Reshaping a minibinder against the ribonuclease P protein component

The ribonuclease P protein component from Oceanospirillaceae posed a mixed chemical problem. Its site combined aromatic and aliphatic side chains, an exposed strand edge, and many lysines and arginines. A binder had to cover the oily surface, pair with the backbone and accommodate the positive charge all at once. The structures and outcomes described here are model predictions, and experiments might show different effects on binding.

The target sequence was: MSGYSYPKQLRLLTGRDYNQVFSHSQFKVSGPLGVFIATPNSLSHPRLGFVIAKKKVKLAVDRNRIKRVMRDNYRLNQHKLPSVDIVFIARPGLGTKENLAITKFCNYAWHKLSEQHKKALKSDKHD

The starting design, a minibinder of 79 residues, was: EEEEEEESEELLALRRRLAALQRILASMFNRFFQRAEAAGGRDEDDIGDGGFSEADEDALMENIMRFVEIMDELDELAQ

Predicted structure:
């Protein structure tokens, strides 16, 4: 079952899902490979969606490889993330990068997003 | 405190530009996903595989990158 290891609940799938992130974006992690933007959700887990344009990553095999690598890394690390909806936006050149470079950027991004979320909670609740 | 208002004018201008762009993106997401769905598009966790026309995808990507640029400018001002 294709959804067994990456169920629909962990994914952004609809225009409403993407609109929520872009309309209420609070967190951002930017790098040469791409950009993560995120917003808190009201779920008990994070969700992930992609913006990988053909003009940024020309070959379908590379687009599919990138998504597989990032989904696998995300799934294994989701417990480190707060309940945020996340969109990854690819930059030109991502398709030429090794899987290790992609996973290193993901690990960095999960850490930074978690730090940004913690900082936002302290500003809201304790002040 | 009035002291924060001087820095806030530049931030307010950028936030207004961001809000306008967010409205544009919201409209595009609504229209483009409806159009793709009506044309037999698939539910995918990637906009690039969402069944959008080349023109719709290009327009959406252009505005997404402008959104990122404004977010970068907001970060610069917050230093």
């Amino acid at each position: 079952m294709s959804g067994y290891s990456y169920p629909k609940q962990l994914r952004l799938l609809t225009g409403r899902d993407y609109n929520q992130v872009f309309s209420h974006s609070q967190f951002k992690v930017s790098g040469p490979l791409g950009v993560f933007i995120a917003t808190p959700n009201s779920l008990s887990h994070p969700r992930l969606g992609f913006v990988i344009a053909k003009k940024k990553v020309k070959l379908a095999v590379d687009r599919n490889r990138i998504k597989r690598v990032m989904r696998d890394n995300y799934r294994l690390n989701q417990h480190k993330l707060p309940s945020v909806d996340i969109v990854f936006i690819a930059r030109p050149g991502l398709g030429t990068k090794e899987n290790l470079a992609i996973t290193k950027f993901c690990n960095y991004a999960w850490h930074k997003l978690s730090e940004q979320h913690k900082k936002a909670l302290k500003s809201d609740k304790h002040d | 405190e009035e002291e924060e208002e001087e820095e806030s004018e530049e931030l307010l201008a950028l936030r207004r530009r961001l809000a306008a762009l967010q409205r544009i993106l919201a409209s595009m997401f609504n229209r483009f996903f409806q159009r793709a769905e009506a044309a037999g598009g698939r539910d995918e966790d990637d906009i690039g595989d969402g069944g959008f026309s080349e023109a719709d995808e290009d327009a959406l990507m252009e505005n997404i990158m402008r959104f990122v640029e404004i977010m970068d400018e907001l970060d610069e001002l917050a230093q």

The binder met the site with two helices and the loop between them. On the first helix, F29 and F33 lay against the target helix bearing Y18 and F22. In the loop, D45 and I47 formed backbone hydrogen bonds with target F50, while D45, D46 and D49 paired with target R71 or K67. The second helix brought M61, I64, F67 and V68 onto a largely hydrophobic surface, with acidic residues facing lysines at either end. Each candidate was built from the best design so far, the incumbent, and compared with it. All substitutions were in the binder.

The first candidate carried the loop substitution G48F, and the model found it about as likely to bind as the starting design. The glycine had only grazed target I52 and K54, whereas the phenylalanine lay against V51, I52 and A53. However, binder D46 lost its hydrogen bond to the backbone of target I52, which may have offset the added packing. The starting design remained the incumbent.

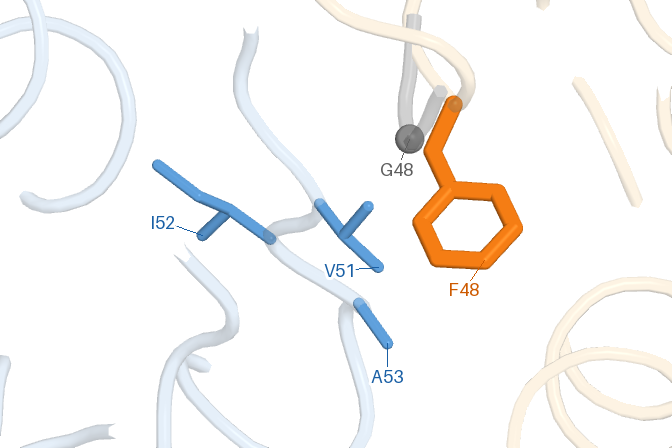
G48F is shown beside target V51, I52 and A53, with the old side chain in gray, the new one in orange and target residues in blue. Dashes in these pictures mark polar contacts in a single prediction; the discussion ignores those that don't recur across predictions.

Next came D45P and D49N in the loop, with E57L in the second helix, a combination expected to reduce affinity. Proline at 45 touched target L13 but gave up the aspartate's salt bridge to R71 and its backbone hydrogen bonds to Y18 and F50. N49 rested against target R63 instead of pairing with K67, and L57 lost the hydrogen bond to target K54. Removing acids from a basic site was a plausible cost, though no single substitution could be blamed. The candidate was dropped.

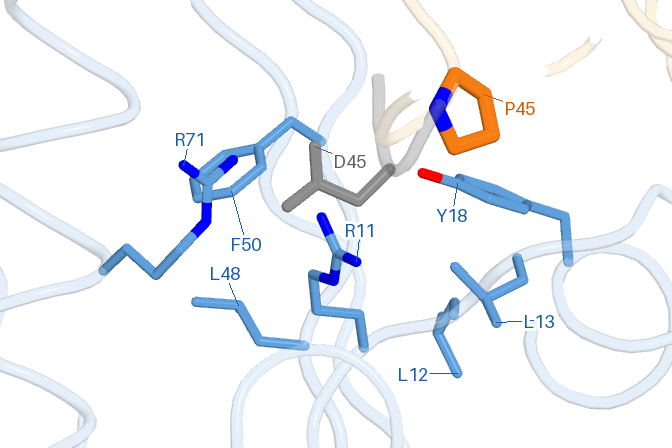
D45P is shown with target R11, L13, Y18, F50 and R71.

I47W, alone in the loop, was inferior by the score and was also dropped. The isoleucine had fitted against target Y18 and V51 while its backbone bonded to F50. Tryptophan touched F50 and V51 but lost that bond, and nearby binder D45 lost its backbone bonds to Y18 and F50. The bulky indole probably pushed the loop out of register with the strand.

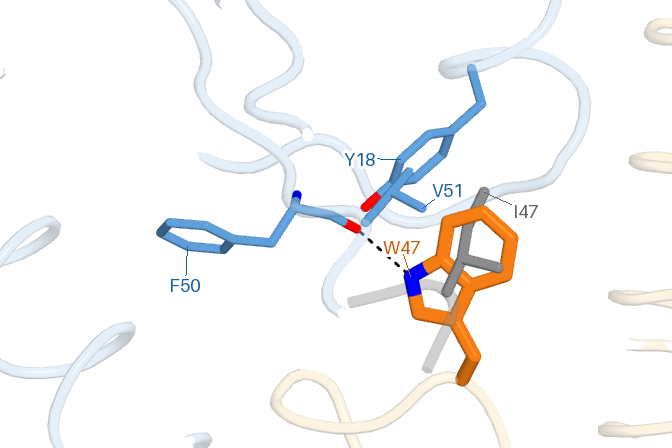
I47W is shown with target Y18, F50 and V51.

Combining G48F with V68I and M71A in the second helix left predicted affinity essentially unchanged. F48 made the same exchange as before, gaining packing at the expense of the D46 hydrogen bond. I68 reached target I89 as well as V35, although binder I64 lost touch with target V51. A71 still met target K28, suggesting that the long methionine was dispensable. The incumbent stayed.

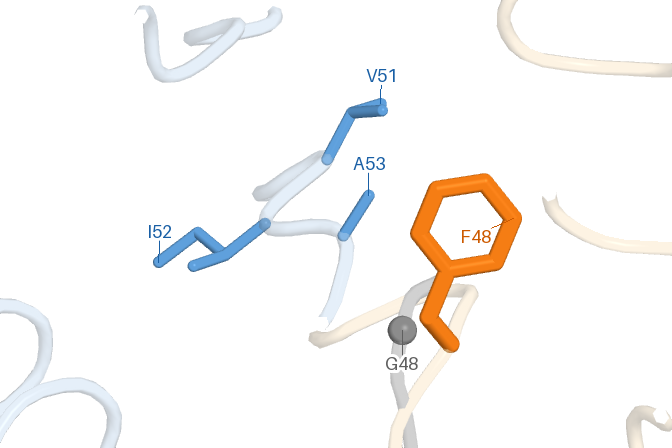
G48F is shown in this combination with target V51, I52 and A53.

With A26M in the first helix, the design became less likely to bind, by the model, and was set aside. Alanine had barely reached target N19 and S23. Methionine packed against N19, and binder N30 gained a hydrogen bond to that residue, while binder M61 lost contact with target V51. A long nonpolar chain may have suited this polar spot poorly, but the contacts gave no clear explanation.

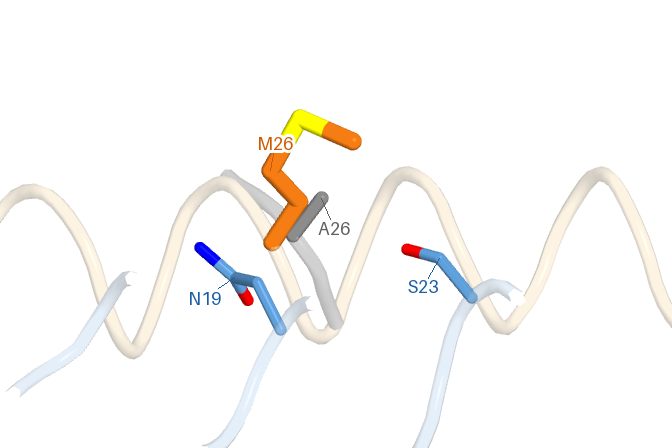
A26M is shown with target N19 and S23.

The candidate with Q22W in the first helix and E54P and V68T in the second was far inferior by the score. Binder Q22 had hydrogen bonded to the backbone of target F22 and S23, whereas tryptophan packed on those residues and bonded to the backbone of N19. P54 made no steady contact, and T68 shifted from target V35 to I37. Lost glutamine bonds, a proline in a helix and a hydroxyl on an oily surface could each have contributed. None was kept.

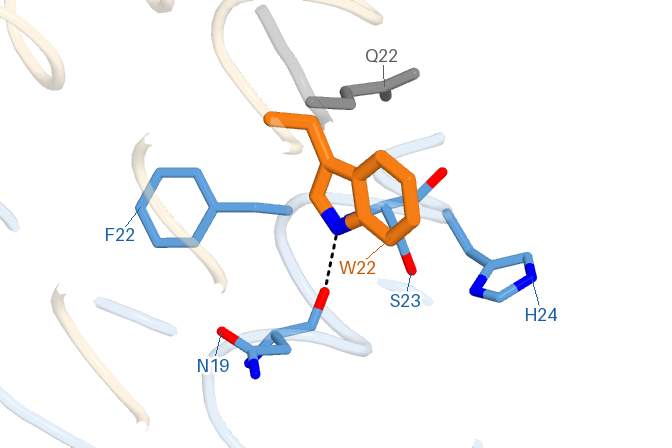
Q22W is shown with target N19, F22, S23 and H24.

E57W, I64L and F67S, all in the second helix, were together expected to reduce affinity sharply. W57 traded a hydrogen bond to target K54 for packing on V51 and A53. L64 kept target I89 and gained I37 but left F22 and V51, while S67 lost all of the phenylalanine's packing on F22, S25 and I37. Binder Q22 also changed partners, pointing to a shifted pose. Uncovering target F22 was a plausible cause, though it was not tested separately. The incumbent was retained.

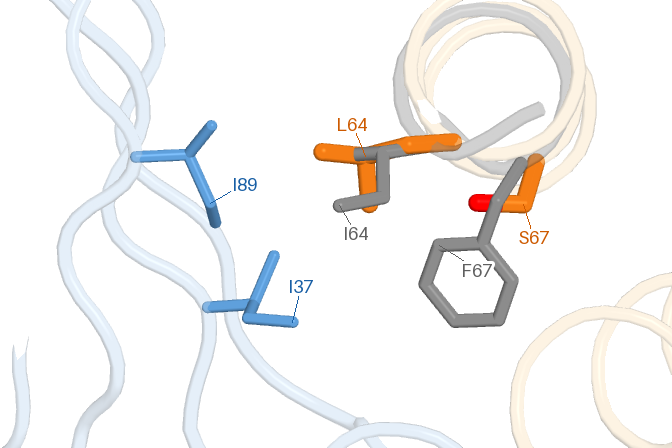
I64L and F67S are shown near target I37 and I89, with the old binder laid onto the new pose.

A26M, joined by S53T in the loop and V68I, gave a candidate that the model judged less likely to bind. M26 again lay against target N19, binder position 53 had no steady contact before or after, and I68 simply kept target V35. Binder D58 no longer packed on target K55. The outcome was consistent with that of A26M alone, and the set was discarded.

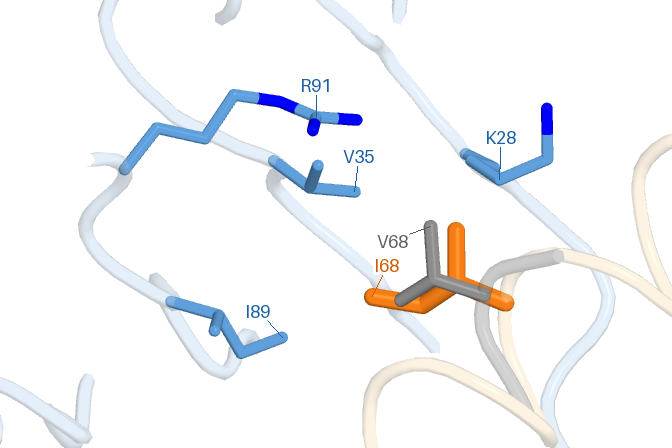
V68I is shown with target K28, V35, I89 and R91.

Q22D and F33K in the first helix, with D46S in the loop, proved inferior by the score. The shorter D22 bonded to target S23 but lost the glutamine's backbone partners. K33 reached the backbone of target L13 while giving up Y18. S46 only brushed the target, losing the salt bridge to K67 and the hydrogen bond to I52. Binder D43 picked up salt bridges to target K67 and R71, evidently without making up the difference, so the starting design stayed.

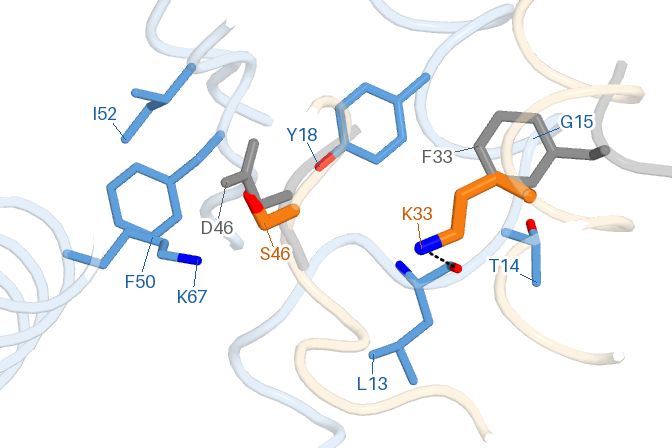
F33K and D46S are shown with target L13, Y18, F50, I52 and K67.

E1Q at the amino terminus, with E44S and G48F in the loop, was expected to enhance affinity. F48 again covered target V51, I52 and A53, and the D46 hydrogen bond was again lost. Position 1 made no steady contact, and S44 grazed target L12 and L13 much as glutamate had. Nearby, binder F33 gained packing on target L13, binder D45 reached target Y6, and the backbone of binder D43 bonded to target R11. Since G48F alone had been neutral, the gain appeared to need one or both companions, perhaps through a resettling of the loop. This candidate became the incumbent, with all three substitutions.

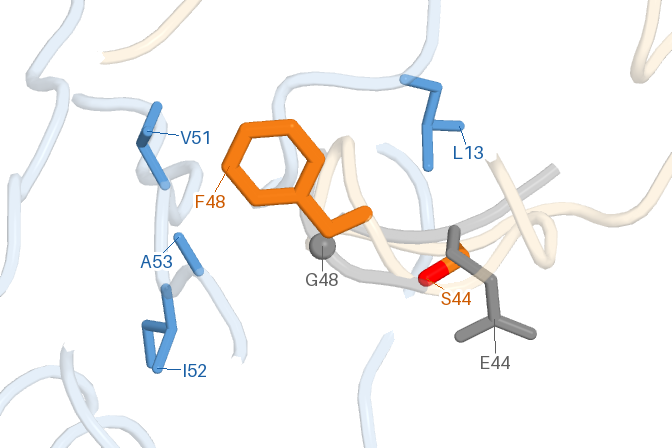
G48F and E44S are shown with target L13, V51, I52 and A53.

F48H made the new incumbent less likely to bind, by the model. Histidine touched the same target residues, V51, I52 and A53, while binder F33 lost its contact with target L13. The more polar ring was probably a poorer cover for this nonpolar stretch, showing that the same neighbors need not mean the same quality of fit. F48 was kept.

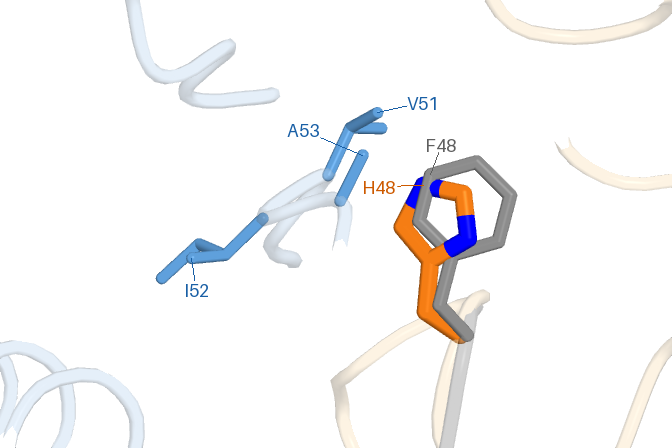
F48H is shown with target V51, I52 and A53.

A26E and N30W in the first helix, with D75A in the second, scored about level with the incumbent. E26 packed against target N19, W30 found no steady partner, and binder F33 lost target L13 and Y18. A75 gave up a salt bridge to target K28, which may have mattered little because binder D72 also paired with that lysine. Nothing was carried forward.

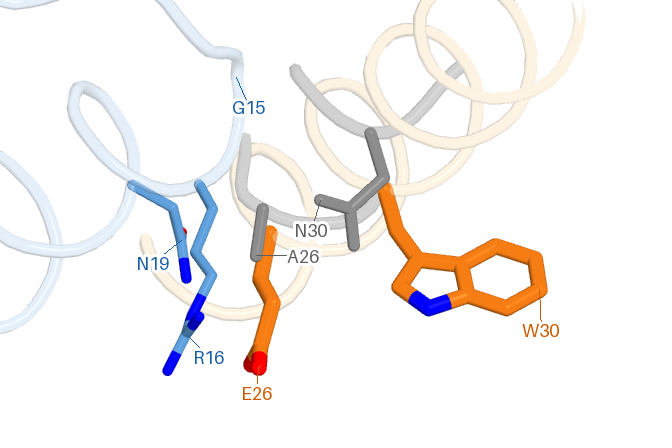
A26E and N30W are shown with target G15, R16 and N19.

The single loop substitution D43P was superior by the score. The aspartate had formed a salt bridge with target K8 and a backbone hydrogen bond to R11, and proline exchanged these for packing on L13. Farther along, the backbone of binder F52 bonded to target K54, and binder E57 gained a salt bridge to the same lysine. Proline may have stiffened the loop in a useful shape while giving the leucine a nonpolar neighbor. Unlike position 45, position 43 had no backbone bond to target F50 to lose. The D43P candidate became the incumbent.

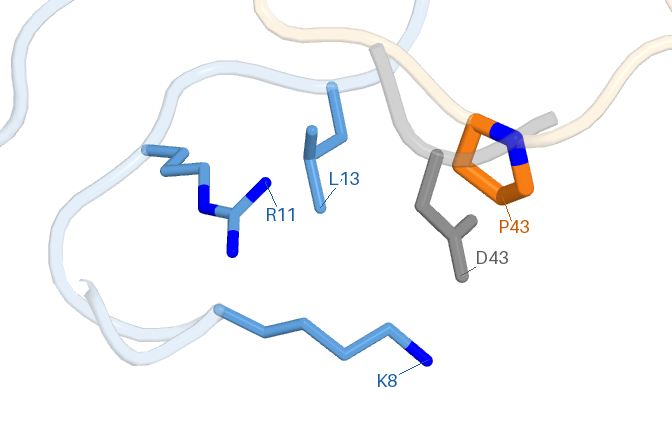
D43P is shown with target K8, R11 and L13.

Predicted affinity hardly moved with M71T in the second helix. Methionine had packed on target K28, and threonine barely reached it. Together with the earlier alanine, this suggested that the position contributed little. M71 stayed.

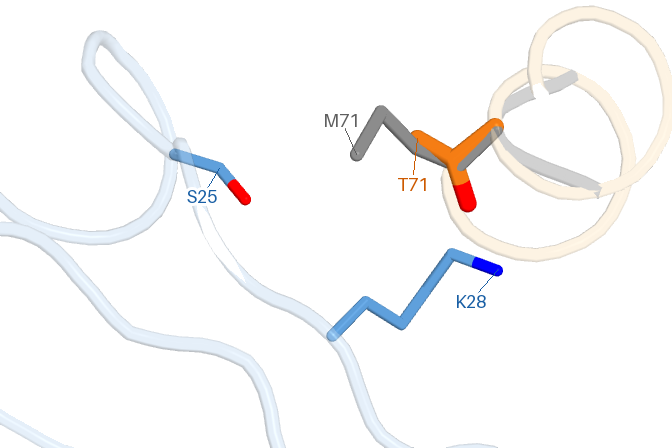
M71T is shown with target S25 and K28.

N30T, in the first helix, was about as likely to bind as the incumbent, by the model. Asparagine had only skimmed target G15 and R16, and threonine made no steady contact. Small packing gains by binder F29 and F67 brought no clear advantage, and the substitution was not adopted.

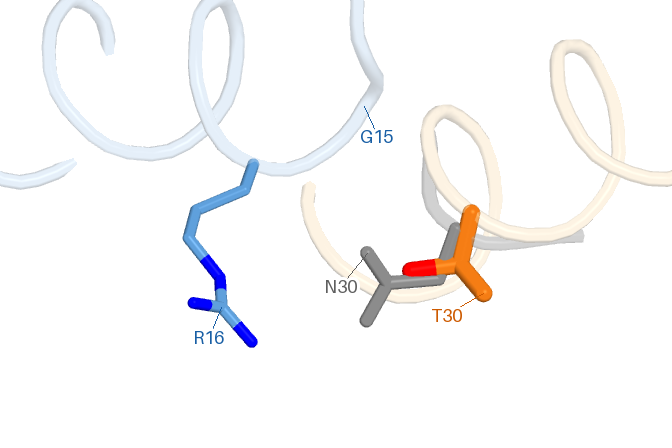
N30T is shown with target G15 and R16.

F29Q and F33H in the first helix, with F52W in the loop, were neither superior nor inferior by the score. Q29 kept target N19 but lost Y18 and F22, H33 retained only G15, and W52 lost the backbone bond to target K54. The backbone of binder I47 gained a hydrogen bond to target Y18, but the contacts did not explain why so much lost packing was tolerated. The incumbent was unchanged.

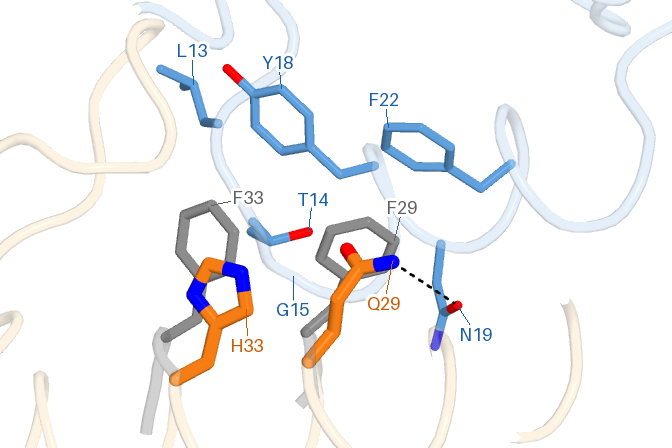
F29Q and F33H are shown with target L13, G15, Y18, N19 and F22.

A26E on its own was expected to leave affinity much as it was, and was not kept. Glutamate packed against target N19, which alanine had scarcely touched. Methionine had made the same contact and fared worse in an earlier background, so reaching N19 seemed to offer no benefit in itself.

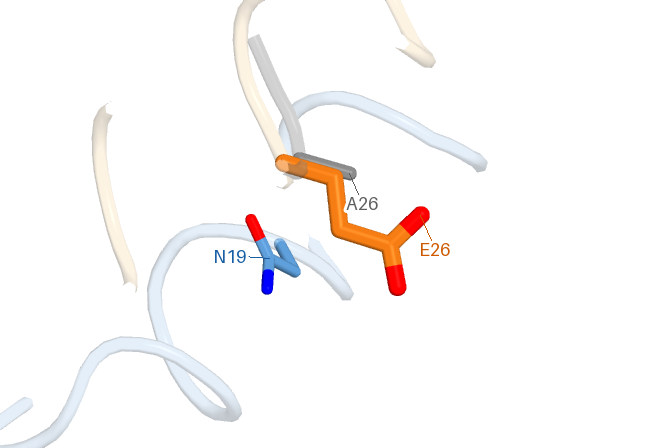
A26E is shown with target N19.

The best design overall carried E1Q, D43P, E44S and G48F. It was more likely to bind than the start, by the model, and its interface was predicted with confidence.

Its sequence was: QEEEEEESEELLALRRRLAALQRILASMFNRFFQRAEAAGGRPSDDIFDGGFSEADEDALMENIMRFVEIMDELDELAQ

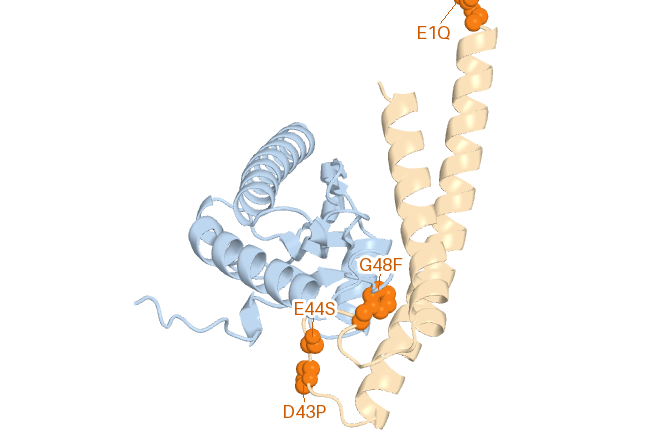
The final complex is shown with the target in pale blue, the binder in pale orange and the side chains that differ from the start as orange spheres.

The predictions favored a binder whose loop stayed paired with the target strand at F50, through D45 and a modestly sized I47. They favored phenylalanine over histidine at binder position 48, covering target V51 to A53, and proline at 43 beside target L13, in a loop that also carried S44. The best design kept acids at 45, 46 and 49 facing target R71 and K67, glutamine at 22 for the target backbone, and hydrophobic I64, F67 and V68 over target F22, V51, I89 and V35. Support for these retained residues was less direct, since they were changed only in groups.

Binder positions 30, 71 and 75 appeared permissive, and even F29 and F33 could be replaced in one combination without a predicted cost. The predictions argued against tryptophan at 47, methionine at 26, and combinations that stripped acids from positions 45 to 49 or uncovered target F22 along the second helix. Added contacts alone were a poor guide, and the favored designs gained nonpolar packing while preserving the backbone pairing at target F50.